# Side-chain changes in a minibinder against ADP-ribose pyrophosphatase

The binder covers a surface of ADP-ribose pyrophosphatase where an exposed strand edge runs beside a helix. Hydrophobic side chains fill the space between the two, and charged ones line the rim. All structures and effects described here come from comparing computed complexes, not from measurement.

Target sequence: MYITDEMLKGVEKKYGSPKVIELAYEVDEDEFKIMKYSMRNNRAHDVTFIIEKDEEIAVIRKSSHPPGVYRIPSGGVELGEEFDAGLKREACEETGLRVEILRYLLRIEACFTSNSQHQRWRSYILRTRWVSGEIEPRDRKEIEEARWVTLDDLCGRIRTKMLESTSGGLHYRVALTDAAIDELLKSREKV

Starting sequence of the 76-residue minibinder: MPEPEIVRYLTPASPEDEAEALEAAREAAEALARGELPRFGSPGRGRPMVLVSREPDGTTLMIITRRGQTIFVRVR

Folding the sequences together gives this model.
């Protein structure tokens, strides 16, 4: 099991309890097959992280996505890996950055369906801040580019570009990002 | 019975966008009352994506996304 209930209790103790969101989302058969094929070792989760530096947010472009599509970085925790370590490893791999986790914003309990089949998936979304490093992906096989953008860009042109695709996965990412931004703005408010 | 209430927009919405969001929220609420998650399709199917969150005050927040519009709706 990649992420246990015990691990999540630890994350919640350190970084707060998330808003929990449920979603059932129908995808076409080809997308469902691609999703199932990509689930190496039965991994059915992602850890998605907003990296803030000043008033900017890190985004990446994957080689597997349509040209010009950017999104906030996301990866998986490996078997036997601690949650914090997995997030920080993925941040370094995808953006070259060292980050500090600030808050656990969101957990999405998704059920992707196609005809009579279904696959459950969890997205864990965390707020982080840049500590050091220049933005540049280390995993050049999968990541074409990493860059800083404004929140306005993320909510505007970047979001629009994802919606222009016919990819159900990218539309899921838009919904995830919209929900994550709502929580981010609440998290930015003073204590 | 409390009616669904729009509580936030990501972008300005037309009356039609508001009506569609409220209708999606009612449909989602009916599915939840049957013990089901609302089912919504891929981009080419024309239906909104509805995310459901149970709020601390016992209400349900629905985040409804369609055609570049995201509207937050609260229901009982």
């Amino acid at each position: 099991m990649y992420i246990t209930d015990e691990m999540l209790k630890g994350v919640e103790k350190k970084y707060g309890s998330p808003k929990v969101i449920e979603l059932a989302y129908e995808v076409d058969e080809d997308e469902f097959k691609i999703m199932k094929y990509s689930m190496r070792n039965n991994r059915a989760h992602d850890v998605t992280f907003i990296i803030e530096k000043d008033e900017e947010i890190a985004v990446i472009r994957k080689s597997s996505h349509p040209p010009g599509v950017y999104r906030i970085p996301s990866g998986g925790v490996e078997l036997g890996e601690e949650f914090d370590a997995g997030l920080k490893r993925e941040a370094c791999e995808e953006t070259g950055l060292r980050v500090e986790i600030l808050r656990y914003l969101l957990r999405i309990e998704a059920c992707f369906t196609s005809n009579s089949q279904h696959q459950r998936w969890r997205s864990y979304i965390l707020r982080t801040r840049w500590v050091s490093g220049e933005i540049e992906p280390r995993d050049r096989k999968e990541i074409e580019e990493a860059r800083w953008v404004t929140l306005d860009d993320l909510c505007g042109r970047i979001r629009t570009k994802m919606l222009e695709s016919t990819s159900g996965g990218l539309h899921y990412r838009v919904a995830l990002t919209d929900a994550a931004i709502d929580e981010l703005l609440k998290s930015r408010e003073k204590v | 019975m409390p009616e669904p209430e729009i509580v936030r927009y990501l972008t300005p919405a037309s009356p039609e966008d508001e009506a569609e969001a409220l209708e999606a929220a009612r449909e989602a609420a009916e599915a939840l009352a049957r013990g089901e998650l609302p089912r919504f399709g891929s981009p080419g199917r024309g239906r909104p994506m509805v995310l459901v969150s149970r709020e601390p005050d016992g209400t349900t927040l629905m985040i409804i996304t369609r055609r570049g519009q995201t509207i937050f709706v609260r229901v009982r």

In the starting model, the binder's backbone pairs with the target's strand edge, V52 with target E22, and F40 and S42 with target E26. Binder M49, L51 and I63 cover the hydrophobic patch. At the rim, binder T70 forms hydrogen bonds with target R159 and D178, while binder R8 and E55 form salt bridges with target D182 and K19, respectively.

Each mutant carries changes to the binder and is compared with the reference, the best design up to that point.

## L10H + M49E + S53A

Applied to the reference, L10H + M49E + S53A is predicted to disfavor binding strongly. M49, on the second strand, lies among target L23, Y25, H171, Y172 and A175. Loop residue L10 rests against target R159 and D178, and S53 meets target K19 and hydrogen-bonds to the backbone of V20. The mutant cannot be placed reliably on the target. Burying a carboxylate in the largely nonpolar site of M49 is a likely cost, although the other changes may contribute. The starting design is retained.

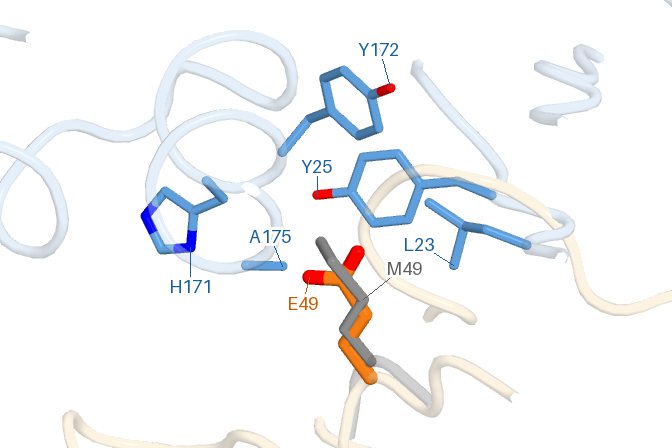
M49E laid onto the earlier pose, with the old side chain in gray, the new one in orange, and target L23, Y25, H171, Y172 and A175 in blue. Each close-up shows one of several predicted models, with close polar atoms joined by dashes; the text follows the consensus of the predictions, so the two can differ.

## R74A

Should R74A be adopted, the target is expected to be held more weakly. R74, on the fourth strand, has no persistent contact with the target, yet shortening it to alanine leaves the binder's placement uncertain. The contacts do not explain this loss, and the arginine stays.

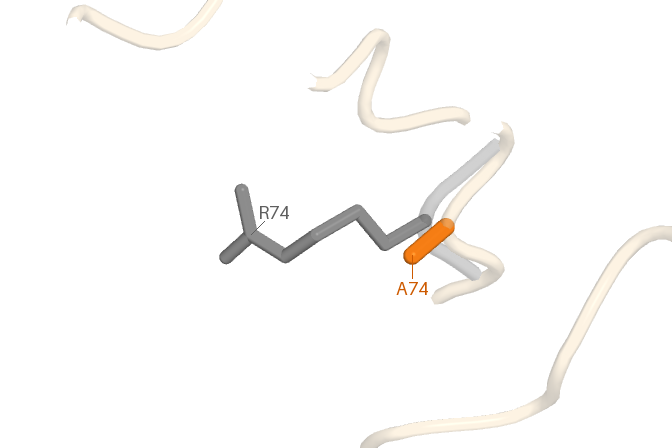
R74A, with no target residue close enough to be drawn.

## I63E

The I63E mutant is modelled as a far worse binder than the reference. I63 projects from the third strand onto A179 of the target helix, and the mutant has no dependable pose. An alanine methyl group cannot compensate glutamate for the water it would shed, and nearby target D178 may repel it. Both considerations suggest that this patch needs a nonpolar cover. The change is discarded.

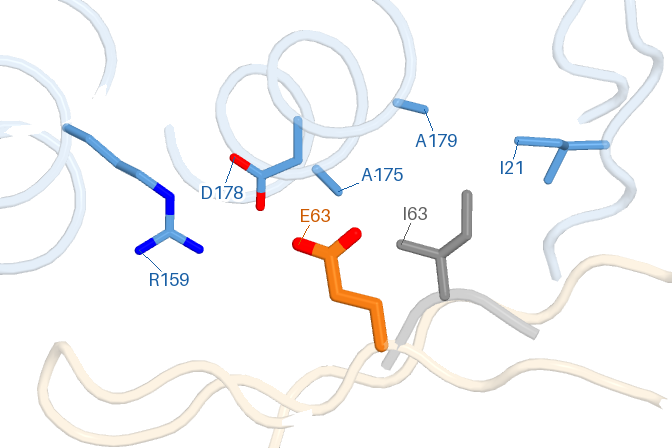
I63E beside target I21, R159, A175, D178 and A179.

## R8L + R45L + L61V

In the R8L + R45L + L61V mutant, the binder's predicted hold on the target is weaker. In the reference, R8 on the first strand pairs with target D182, loop residue R45 pairs with target E26, and L61 on the third strand only grazes target K19. Leucine can form neither salt bridge, which may account for the decline, but the new pose is uncertain and no change is isolated. None is kept.

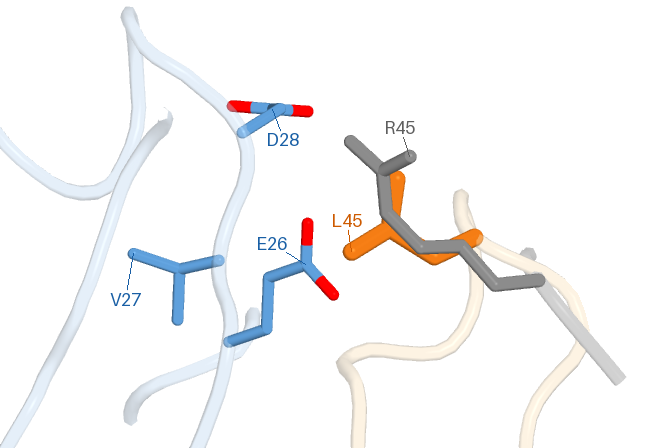
R45L beside target E26, V27 and D28.

## L37Y + R45V + E55R

With L37Y + R45V + E55R introduced, the computed affinity falls. Loop residue L37 lies against target E22 and A24, where a tyrosine ring may fit poorly. R45V removes the charge that pairs with target E26, and E55R turns the partner of target K19 into a like charge. Without a reliable model of the mutant complex, any of these could be responsible. The starting design remains the reference.

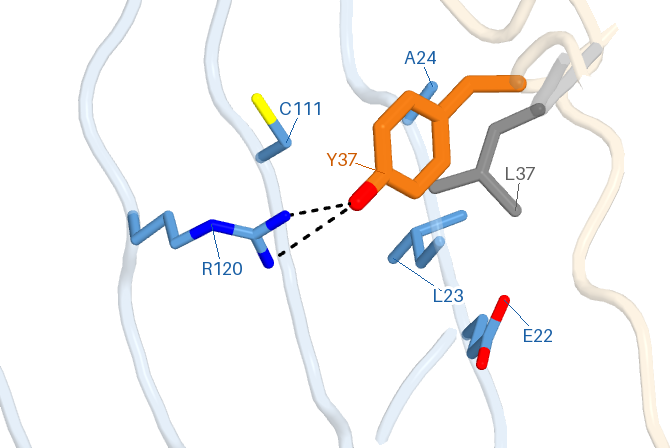
L37Y beside target E22, L23, A24, C111 and R120.

## F40H

Applied to the reference, F40H favors binding in the prediction. This loop position hydrogen-bonds to target E26 through its backbone, and histidine preserves that bond with a smaller, more polar ring. Elsewhere, binder R45 loses its packing and salt bridge with E26. Histidine may suit this polar rim better, but the contacts reveal no clear source of the gain. The F40H mutant becomes the reference.

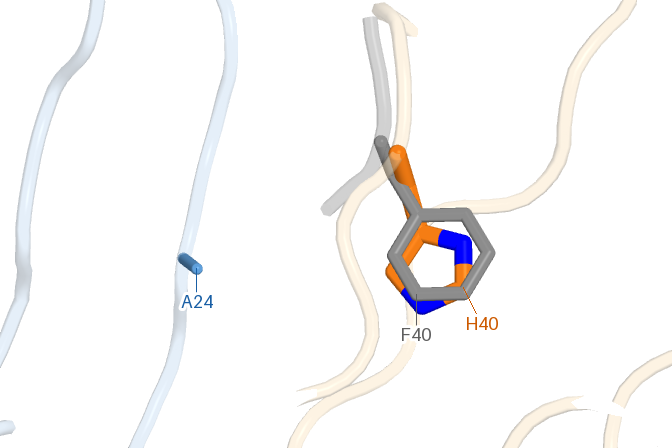
F40H beside target A24.

## G41V + S42N + G44H

Should G41V + S42N + G44H be adopted, the target is predicted to be held more weakly. In the current reference, loop residue S42 sits against target Y25 and H171 and hydrogen-bonds to H171, whereas asparagine merely brushes Y25 and E26. Position 41 remains marginal as valine, and H44 settles against H171, which glycine hardly reached. Losing the serine's interactions, perhaps along with the flexibility of two glycines, plausibly outweighs that new contact. The changes are dropped.

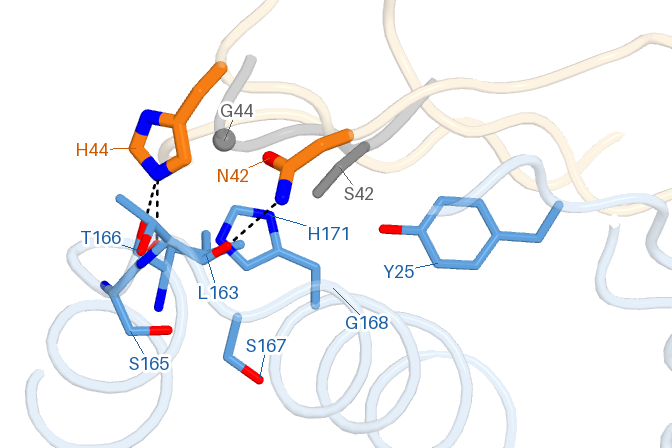
S42N and G44H near target Y25, L163, S165, T166, S167, G168 and H171.

## V7I

In the V7I mutant, the modelled hold on the target is weaker. Neither valine nor the larger isoleucine makes lasting contact with the target from this first-strand position, so the interface offers no explanation. Valine is retained.

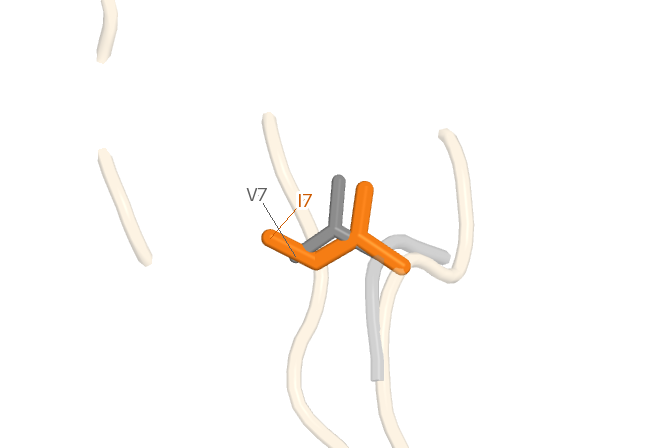
V7I, with no target residue within drawing range.

## P12D

With P12D introduced, the predicted affinity falls. This loop residue has no stable target contact before or after the change. Proline restricts the backbone, so its removal might loosen the loop, but that is conjecture. The reference is unchanged.

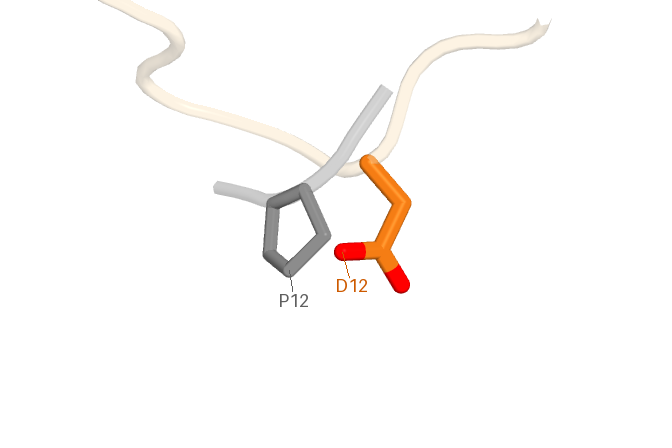
P12D, with no target residue near enough to show.

## Q69R

Applied to the reference, Q69R is computed to disfavor binding. On the fourth strand, glutamine and arginine alike only skim target R159. Elsewhere, binder P43 gains contact with target G168, and binder R47 forms a salt bridge with target E26. These additions do not explain the decline, and they show that new contacts need not improve a design. The mutant is set aside.

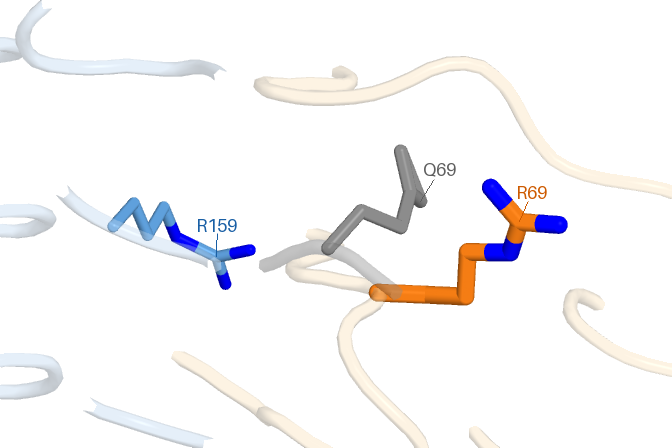
Q69R beside target R159.

## G44P + R67S + Q69R

Should G44P + R67S + Q69R be adopted, the target is expected to be held far more tightly. Proline presses against target H171, which G44 scarcely touched. S67 gives up the backbone hydrogen bond that loop residue R67 made to target R159, and R69 has no lasting target contact. The wider interface also shifts: binder R54 pairs with target E22 and binder M62 meets target A175 and D178, while binder P43 leaves H171 and S53 leaves K19.

Proline may stiffen the loop while supplying a nonpolar surface, and removing R67 may ease repulsion near R159. Since Q69R alone was unfavorable, the other changes or their combination probably drive the gain, but none can be credited individually. All three enter the reference.

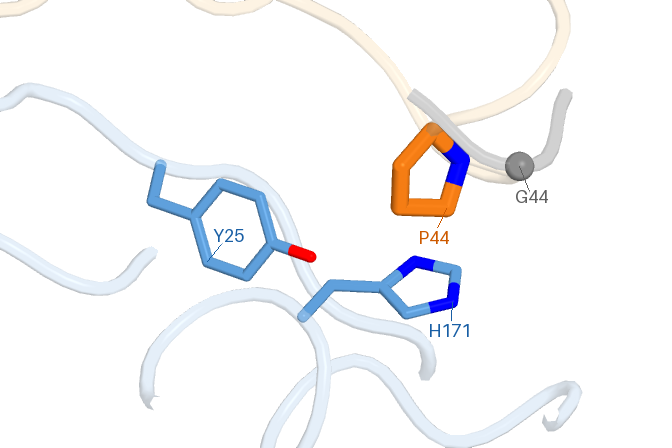
G44P beside target Y25 and H171, with the old binder laid onto the new pose.

## E20D

The E20D mutant is predicted to be a better binder than the reference. Position 20, in the first helix, makes no sustained target contact with either acidic side chain. The new interactions arise in a loop: binder H40 adds a backbone hydrogen bond to target A24, S42 packs against target H171, and R45 forms a salt bridge with target D28. The effect appears indirect, perhaps through an adjustment of the binder's fold. E20D is carried forward.

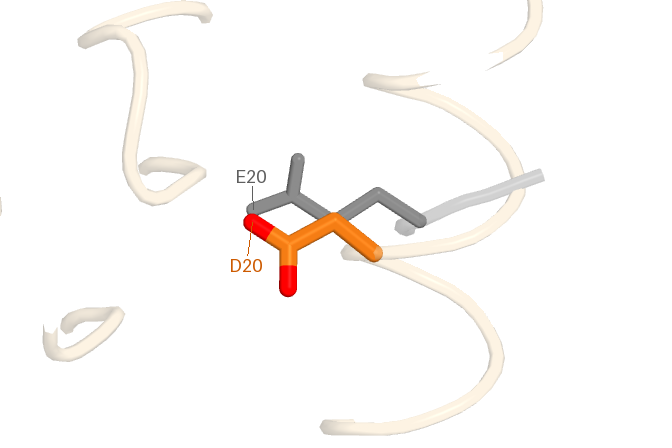
E20D, with no target residue close enough to appear.

## A19E

In the A19E mutant, the computed hold on the target is essentially unchanged. Neither residue engages the target from this helix position. Binder R8 no longer lies close to the like charge of target K19, but this brings no evident benefit. The reference keeps alanine.

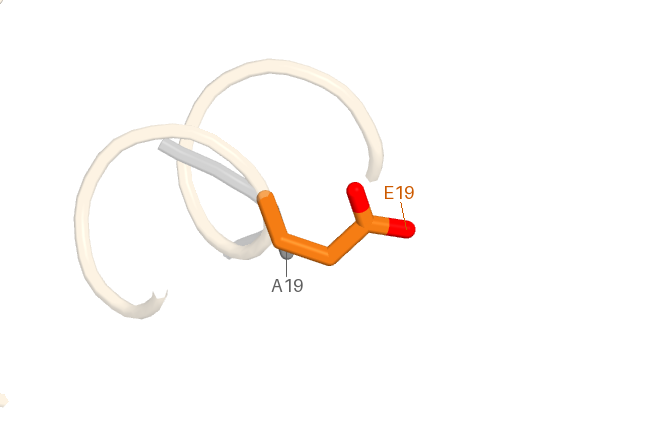
A19E, with no target residue near enough to be drawn.

## V7I

With V7I introduced into the current reference, the predicted affinity holds about steady. Again, neither side chain has a persistent target contact. The same change was unfavorable earlier, suggesting that its effect depends on the surrounding design or on variation between predictions. It is not adopted.

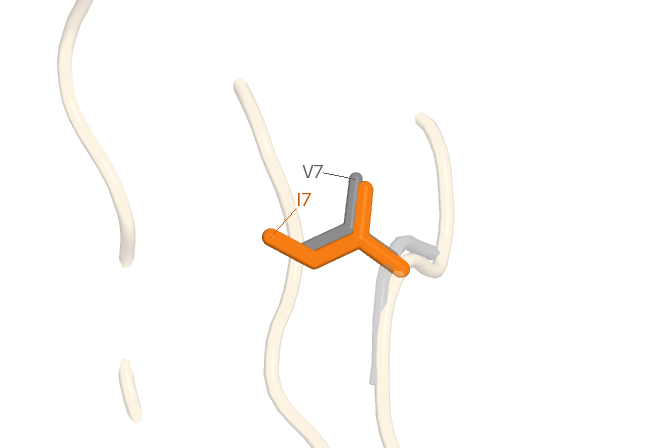
V7I, with no target residue close enough to show.

## T70R

Applied to the reference, T70R is predicted to disfavor binding sharply. From the fourth strand, threonine hydrogen-bonds to both target R159 and D178. Arginine still lies against D178 and gains a salt bridge with target D182, but forfeits both hydrogen bonds. Binder L10 also loses contact with D178 and S42 with target Y25, while R8 is no longer near target K19. A short hydroxyl side chain probably fits between R159 and D178 in a way that a long cation cannot. Threonine stays.

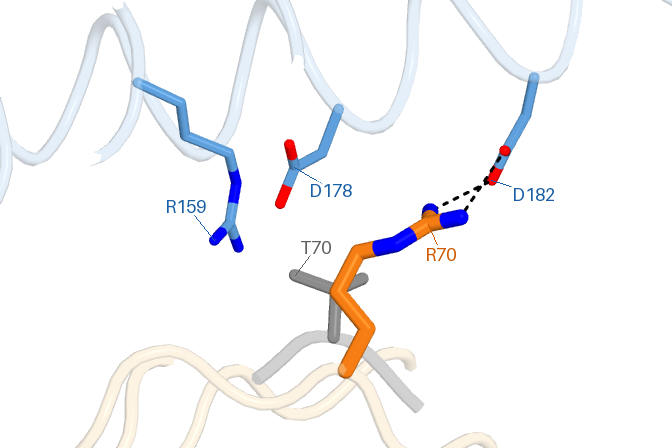
T70R beside target R159, D178 and D182.

## The final design

The best design carries E20D + F40H + G44P + R67S + Q69R. Its interface is modelled with confidence, and it is predicted to bind far better than the starting design.

Final sequence: MPEPEIVRYLTPASPEDEADALEAAREAAEALARGELPRHGSPPRGRPMVLVSREPDGTTLMIITRSGRTIFVRVR

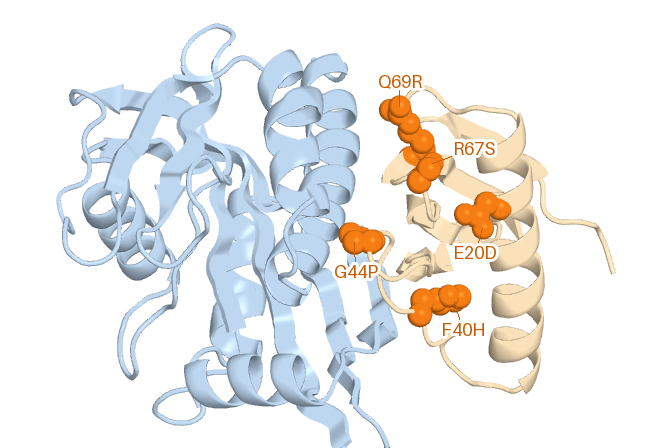
The final complex, with the target in pale blue, the binder in pale orange, and side chains that differ from the start as orange spheres.

## What the target asks of a binder

The predictions favor a nonpolar center. Binder M49 and L51 together cover target I21, L23, Y25, H171 and A175. In the final model, M62 and I64, rather than I63, cover the target helix between V174 and A179. Alongside, the backbones of binder H40 and V52 pair with the target's strand edge.

Around target H171 and L163, the favored loop has compact side chains, with a hydrogen-bonding serine at 42 and prolines at 43 and 44. Position 70 is best served, of the residues tried, by threonine bridging target R159 and D178. The rim carries complementary charges, with binder R8, R45, R47, R54 and E55 facing target D182, D28, E26, E22 and K19, respectively, although their separate contributions are untested.

The predictions argue against placing carboxylates over the hydrophobic patch, removing several rim salt bridges together, or replacing short hydrogen-bonding side chains with longer ones, even when a new salt bridge results.